Minibinder design against a bacterial gamma-glutamylcyclotransferase AIG2-like domain-containing protein

Target sequence: MLYFAYGSNMDWEQMRQRCPSAKFVSIAKLKDYRFAIARTSHSRGCGSAGVLPQAGANVWGIVYEIDAKDFGPLDAAEDFVPGRGKNSYTRRECTVYADGDEGKTFLVSLYFPEVEENPPLPNAEYKRLIVGGARHWRLPQGYVVELERMKVAKDGKGRIRR

Starting binder sequence: MSREEMIEELEEILKILKEGEDPGVDSFQRLVKLENAVDERLAEAGGKDEKLKEIYKLLAKATLSAFKLGTKPEDVEAIVKDILEIVKA

A model of the two together, with the target as the first chain:
């Protein structure tokens, strides 16, 4: 089954721990969405990534192939339970476009946030997972630069962490 | 991917680890692509090639090591050298 990661699961270490079956397929583009910090992650204690509808914008990420049995751990990590009324993220299917082949589409599962109006900032560690993944997988450089501009919460010493 | 192609790629990865501007990032995608190629050869062998199984396990370790922030290039290099010895044997 195909899964599209646009957030911290672009970090290879985290992804392989959650989904031992994970195999890299392609980088890909989700059209008409924008990347944003969209909600609180209680487990991380900071704001966490989402995709929000926006005509003309794009979100870049990684298409992984994973075994169906690894969706349980993945759903748990996203605080998603099918049929439950209150979830942090909800898994749905979307079409994404493979880089370098404009006619090549994937039908993928991805996680959409329960959006908060004023989410907290992410922390530096969370940003490192996203930016590190984007860099290692060679997402388009202009997109990586935009991710690198992500603002983070100040540390306990009153300075912004990278 | 042939044995000879695998040797050539492993040697290029060693060069990147020694000489690259960002050895972890520069070697990571090559290691992942090699891991996928070995997995495909394993599937073609019905999962029964013990040499390819060992190579695959070491590649999985190498890709993870190359990805981790703060990993020294020499740690990844050691794993790649072990793989190269197995491939050449």
């Amino acid at each position: 089954m195909l899964y599209f990661a646009y957030g911290s699961n672009m970090d290879w270490e985290q992804m392989r721990q959650r989904c031992p079956s994970a195999k890299f397929v392609s980088i890909a583009k989700l059209k008409d969405y924008r990347f944003a910090i969209a909600r609180t992650s209680h487990s991380r204690g900071c704001g966490s990534a989402g995709v929000l509808p926006q005509a003309g914008a794009n979100v870049w990420g990684i298409v992984y192939e994973i075994d169906a049995k690894d969706f349980g751990p993945l759903d748990a990590a996203e605080d998603f339970v099918p049929g439950r009324g209150k979830n942090s993220y909800t898994r749905r299917e979307c079409t994404v476009y493979a880089d370098g082949d404009e006619g090549k589409t994937f039908l993928v599962s991805l996680y959409f946030p329960e959006v908060e109006e004023n989410p907290p900032l992410p922390n530096a560690e969370y940003k490192r997972l996203i930016v590190g993944g984007a860099r290692h997988w060679r997402l388009p450089q202009g997109y990586v630069v935009e991710l690198e501009r992500m603002k983070v919460a100040k540390d306990g010493k009153g300075r912004i962490r990278r | 991917m042939s044995r000879e192609e695998m040797i050539e790629e492993l040697e290029e990865i060693l060069k990147i680890l020694k000489e690259g501007e960002d050895p972890g990032v520069d070697s990571f995608q090559r290691l992942v692509k090699l891991e996928n190629a070995v997995d495909e050869r394993l599937a073609e062998a019905g999962g029964k090639d013990e040499k390819l199984k060992e190579i695959y396990k070491l590649l999985a370790k190498a890709t993870l090591s190359a990805f981790k922030l703060g990993t020294k290039p020499e740690d990844v290099e050691a794993i790649v050298k072990d793989i190269l010895e197995i491939v050449k044997a």

Every structure and outcome described here comes from computational prediction, and nothing was measured in a lab.

The first variant combines L64R, K68Y and L69F. In the starting binder, Leu64 lies against target Glu13, Lys68 forms a salt bridge with that glutamate, and Leu69 grazes target Arg128. The combination is computed to be unfavorable. No reliable binding pose emerges, so the cause is uncertain, although Tyr68 cannot supply the charge that paired with Glu13.

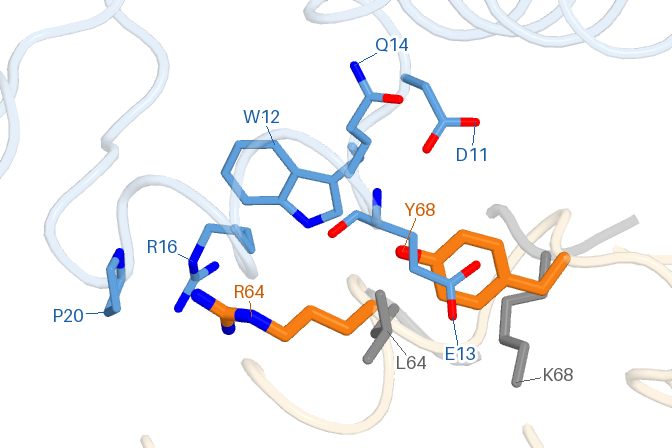
L64R and K68Y overlaid on the earlier pose near target Trp12, Glu13 and Arg16, with old side chains gray, new ones orange and target residues blue. Here and below, any dashes link polar atoms that lie close in one sampled model; the text follows the consensus of the predictions, so the two can differ.

V32L lengthens a side chain on binder helix 2 that rests against target Trp137. This variant is expected to be a weaker binder than the starting design. Its placement on the target is unresolved. Leucine is just as hydrophobic as valine, so size or shape may be the problem.

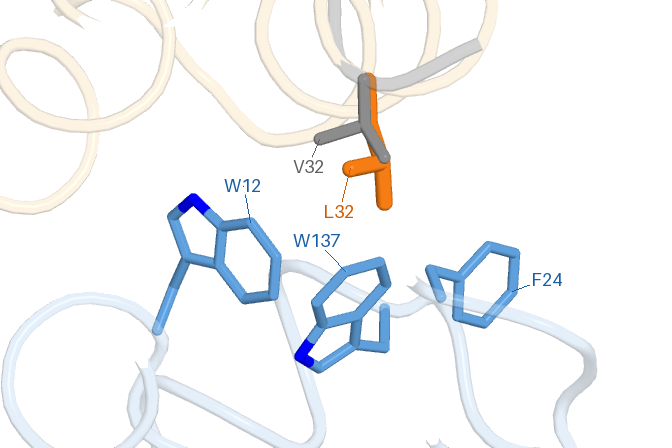
V32L overlaid on the earlier pose, with target Trp12, Phe24 and Trp137.

A60Y replaces an alanine on binder helix 3 that has no lasting contact with the target. The mutation is computed to be strongly favorable, and the variant becomes the working design. Tyr60 packs against target Arg16 and Pro20 and hydrogen-bonds to the Pro20 backbone, probably filling space that alanine could not reach. Other contacts shift too. Binder Asn36 meets target Lys23, binder Thr63 hydrogen-bonds to target Arg16, and binder Gln29 moves its hydrogen bond from the target backbone at Trp137 to His136. Binder Asp22 and Leu64 let go of target Arg135 and Glu13, respectively.

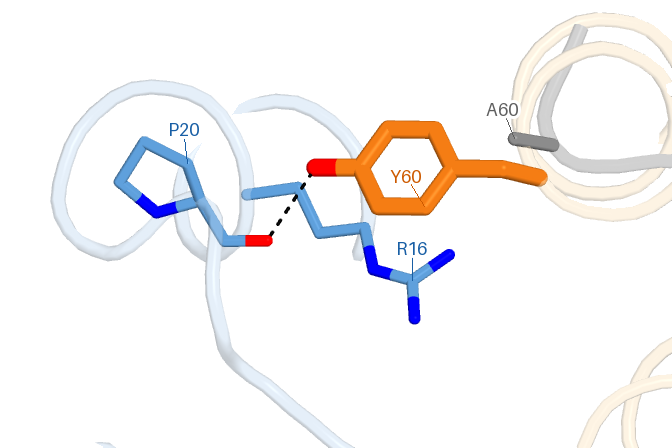
A60Y with target Arg16 and Pro20.

V25Y, Y56F and L64V come next. Binder Val25 sits against target His136 and Arg138, binder Tyr56 brushes target Arg16, and binder Leu64 now packs on target Trp12 and Arg16. A much weaker binder is expected. With no dependable pose, crowding at position 25 and lost reach at 64 are only possible explanations.

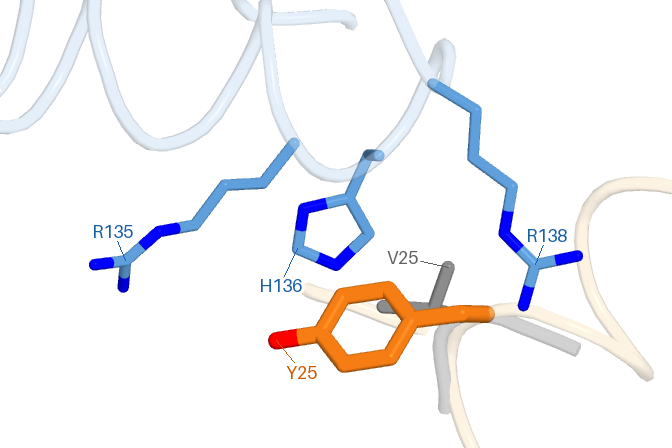
V25Y overlaid on the earlier pose, with target Arg135, His136 and Arg138.

Another variant makes A43K, F67W and E74D. Binder Phe67, on helix 3, packs against target Asp11, Trp12 and His136, while Ala43 and Glu74 make no regular contact. The set is computed to be favorable, and all three mutations enter the working design. Trp67 keeps the phenylalanine's partners, adds target Gly133 and Trp137, and hydrogen-bonds to Asp11. Binder Asp74 stays off the target, Lys43 lands near the like charge of target Lys23, and Asn36 stops packing on that lysine. The larger ring and its NH donor are a plausible source of the gain, though F67W is not tested alone.

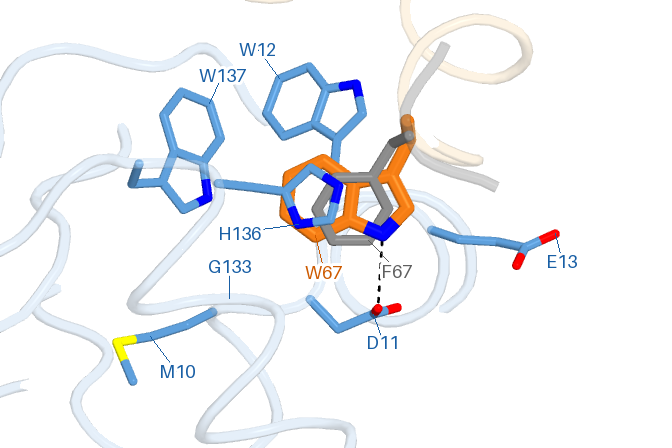
F67W with target Asp11, Trp12, Gly133, His136 and Trp137.

F28W, W67Y and K68L alter that same Trp67, along with binder Phe28, which packs on target Trp12 and Trp137, and Lys68, the partner of target Glu13. Together they are computed to be strongly unfavorable. The binder docks differently, with Trp28 and Tyr67 against target Val81 and Pro82, Tyr67 hydrogen-bonded to target Asp75, and Leu68 on target Ala76. The move suggests that the altered face no longer suits the original aromatic patch.

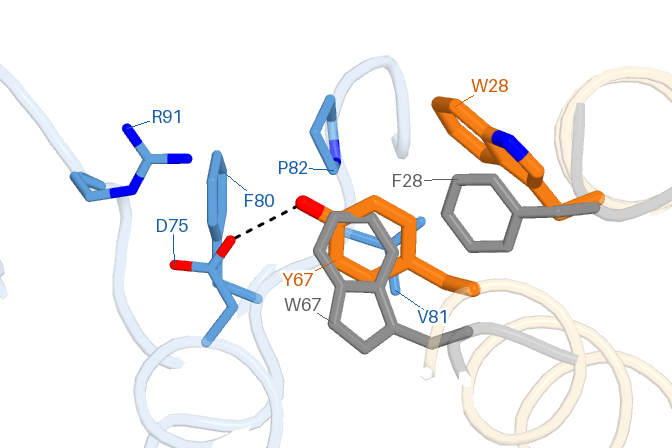
W67Y and F28W near target Asp75, Val81 and Pro82, with the old binder overlaid on the new pose.

V32W, D39Y and K68H change binder Val32, which lies on target Phe24 and Trp137, and Asp39 and Lys68, which form salt bridges with target Lys23 and Glu13. This variant is expected to be a far weaker binder. The prediction cannot settle on a pose. Overfilling position 32 would agree with the V32L result, but the loss of charge pairing could matter as much.

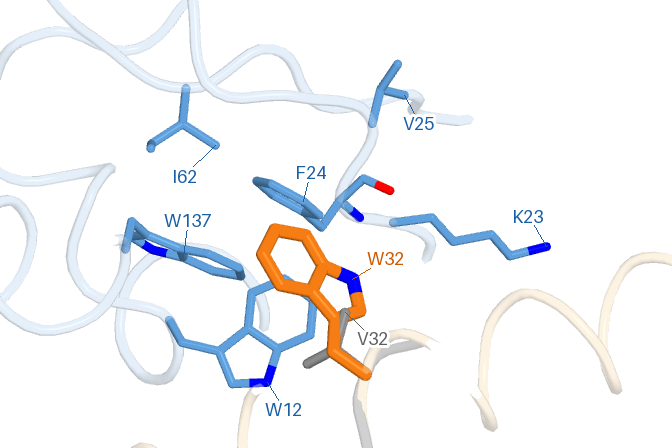
V32W overlaid on the earlier pose, with target Trp12, Phe24 and Trp137.

In the variant with W67K, L69K and D74S, only Trp67 has steady contacts to lose, spanning target Asp11, Trp12, Gly133, His136 and Trp137. The result is computed to be highly unfavorable. Lys67 forms a salt bridge with Asp11 and still touches Trp12 and His136, but misses Gly133 and Trp137. Binder Lys69 skims target Glu13, and Ser74 makes no contact. Binder Tyr60 also loses its packing on target Pro20, and Thr63 its hydrogen bond to target Arg16. A charge pair seems a poor substitute for a broad ring here.

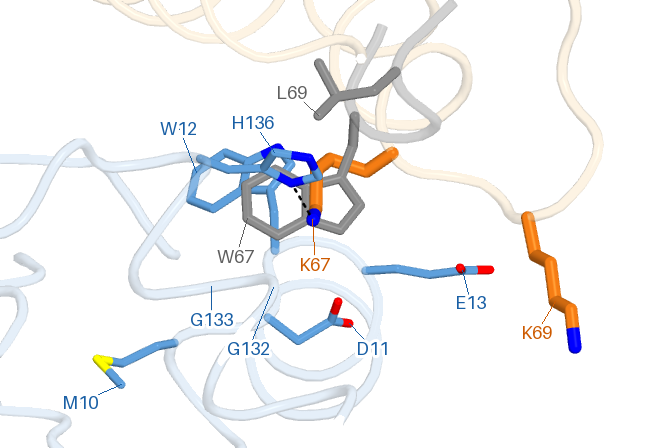
W67K and L69K with target Asp11, Trp12, Glu13 and His136.

Q29L, L64D and L69K follow. Binder Gln29 hydrogen-bonds to the target backbone at His136 and touches Arg138, binder Leu64 lies on target Arg16, and binder Leu69 has no steady partner. The variant is expected to be a much weaker binder. Leu29 packs on target Trp137 and Arg138, Asp64 gains a salt bridge to Arg16 and a hydrogen bond to target Trp12, and Lys69 stays clear. However, binder Thr63 comes off Trp12, and Tyr60 loses its packing on target Pro20. The new contacts apparently do not repay these losses and the missing backbone bond.

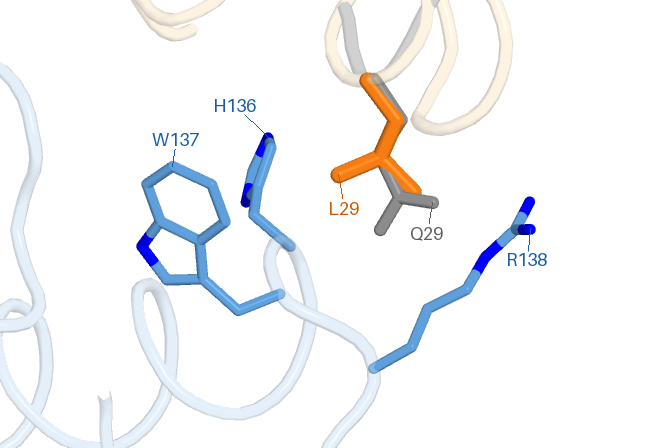
Q29L with target His136, Trp137 and Arg138.

E35D, Y60F and L64N all affect binder residues around target Arg16. Glu35 forms a salt bridge with it, Leu64 and Tyr60 pack on it, and Tyr60 also holds target Pro20. The combination is computed to be very unfavorable. No trustworthy pose results. Phenylalanine lacks the hydroxyl that can bond to the Pro20 backbone, but the shorter acid and the polar residue at 64 may also contribute.

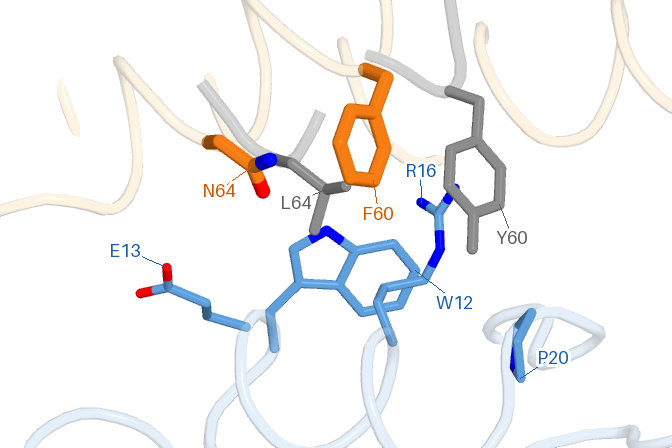
Y60F and L64N with target Trp12, Glu13, Arg16 and Pro20.

D26N, D39N and K68E neutralize or reverse binder charges. Asp26 is at this point only in light contact with target Arg138, while Asp39 pairs with target Lys23 and Lys68 with target Glu13. A far weaker binder is expected. The complex is too uncertain to show new contacts. Lost attraction, perhaps with repulsion between Glu68 and Glu13, is a reasonable explanation.

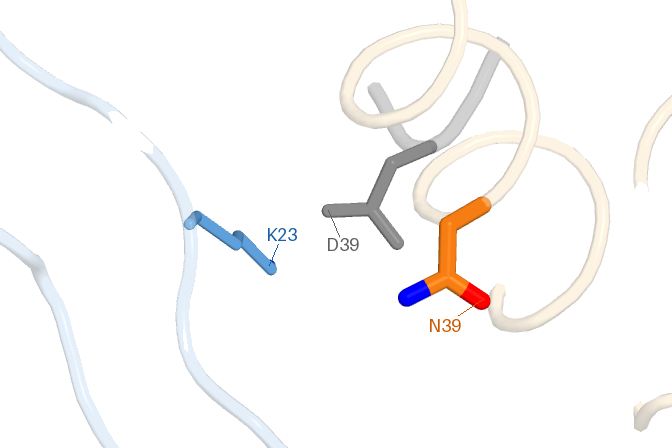
D39N with target Lys23.

G24L and E40K on binder helix 2 are combined with T71S in a loop. None of the original residues contacts the target consistently. The variant is expected to be a stronger binder and becomes the working design, keeping all three mutations. The new side chains also stay off the target, so contacts do not explain the gain. Replacing glycine might steady the helix, but that is a guess.

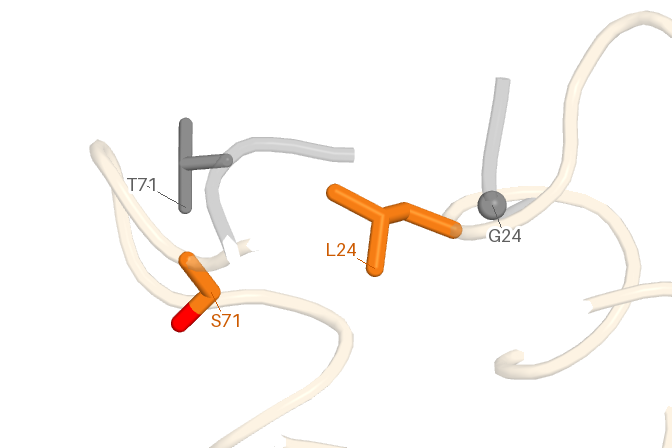
G24L and T71S, with no target residue close enough to be drawn.

Q29I, Y60R and T63I replace binder residues that hydrogen-bond to the target: Gln29 to the His136 backbone, Tyr60 to the Pro20 backbone, and Thr63 to Trp12. These mutations are computed to be strongly unfavorable. Ile29 packs on target Trp137 and Arg138, and Ile63 on Trp12, without those bonds, while Arg60 sits near the positive charge of target Arg16. Binder Val32 gains contact with Trp12, but Leu64 leaves Arg16, and Trp67 loses its bond to target Asp11 and its contact with Gly133. Repulsion and missing hydrogen bonds probably both count.

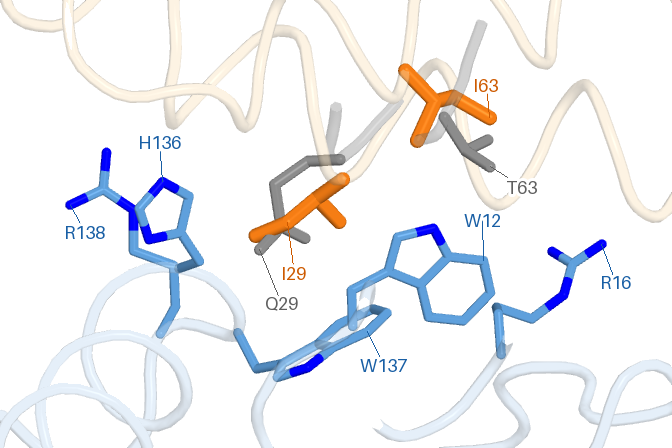
Q29I and T63I with target Trp12, Arg16, His136, Trp137 and Arg138.

E35D, Y56S and L69I change binder Glu35, the salt-bridge partner of target Arg16, as well as Tyr56, which grazes target Arg16 and Lys23, and Leu69, which grazes target Arg128. This variant is expected to be a much weaker binder. Ile69 packs on Arg128, but Asp35 and Ser56 lose touch with the target. Binder Leu64 shifts from Arg16 to target Glu13, and Tyr60 loses its bond to the target backbone at Pro20. Aspartate may be too short to reach Arg16, consistent with the earlier variant containing E35D.

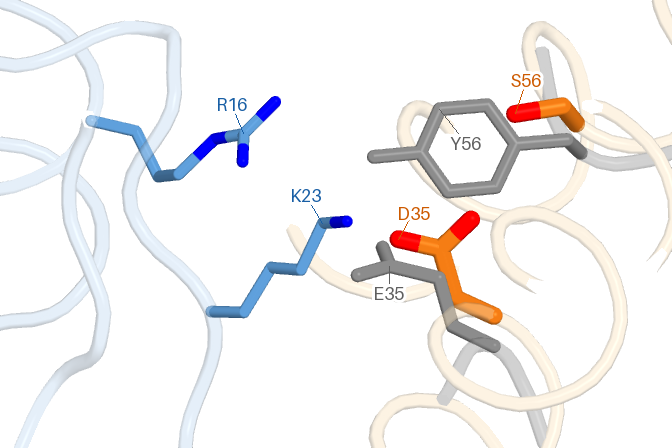
E35D and Y56S with target Arg16 and Lys23.

D26W replaces a binder aspartate that now forms a salt bridge with target Arg138. On its own, the mutation is computed to be highly unfavorable. Trp26 packs against the arginine, but the salt bridge is gone, as is the one from binder Asp22 to Arg138. This arginine appears to be better served by negative charge than by an aromatic ring.

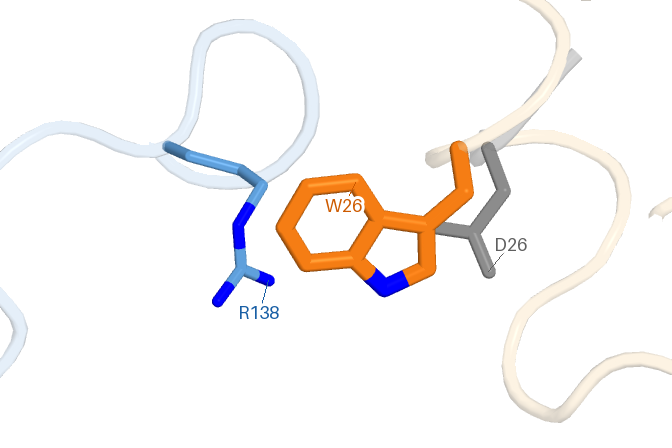
D26W with target Arg138.

The best design overall carries G24L, E40K, A43K, A60Y, F67W, T71S and E74D. It has a confidently predicted interface and is expected to be a much stronger binder than the starting design.

Final binder sequence: MSREEMIEELEEILKILKEGEDPLVDSFQRLVKLENAVDKRLKEAGGKDEKLKEIYKLLYKATLSAWKLGSKPDDVEAIVKDILEIVKA

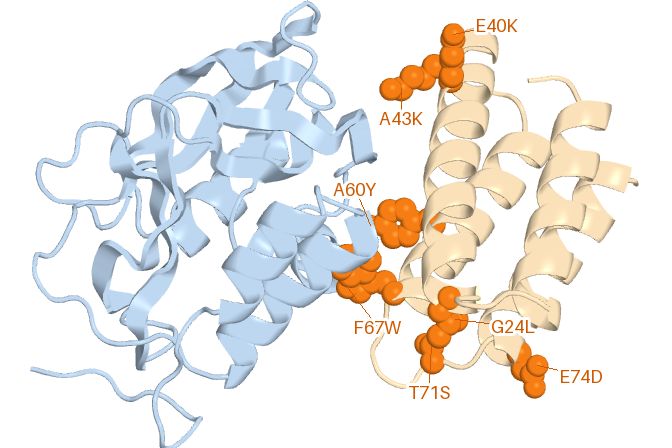
The whole final complex, with the target pale blue, the binder pale orange and side chains that differ from the start as orange spheres.

The predictions favor a binder whose helices 2 and 3 cover the target's aromatic patch of Trp12, His136 and Trp137. Binder Phe28 and Trp67 supply broad rings, while Val25 and Val32 supply compact hydrophobic packing. Tyrosine at binder position 60, against target Arg16 and Pro20, gives the clearest single gain, and Leu64 packs on the same arginine. Hydrogen bonds run from binder Gln29 and Asn36 to the target backbone, and from Thr63 to target Trp12.

Around this core, the predictions favor acids facing the target's positive charges: binder Asp22 and Asp26 at Arg138, Glu35 at Arg16, and Asp39 at Lys23. Binder Lys68 also seems worth keeping, although its salt bridge to target Glu13 is not a steady feature of the final model. Single mutations argue against enlarging Val32 or trading the charge of Asp26 for bulk. Less certainly, since these changes come only in combinations, the predictions disfavor shortening Glu35, replacing Leu64, Tyr60 or Trp67, and swapping hydrogen-bonding side chains for purely hydrophobic ones.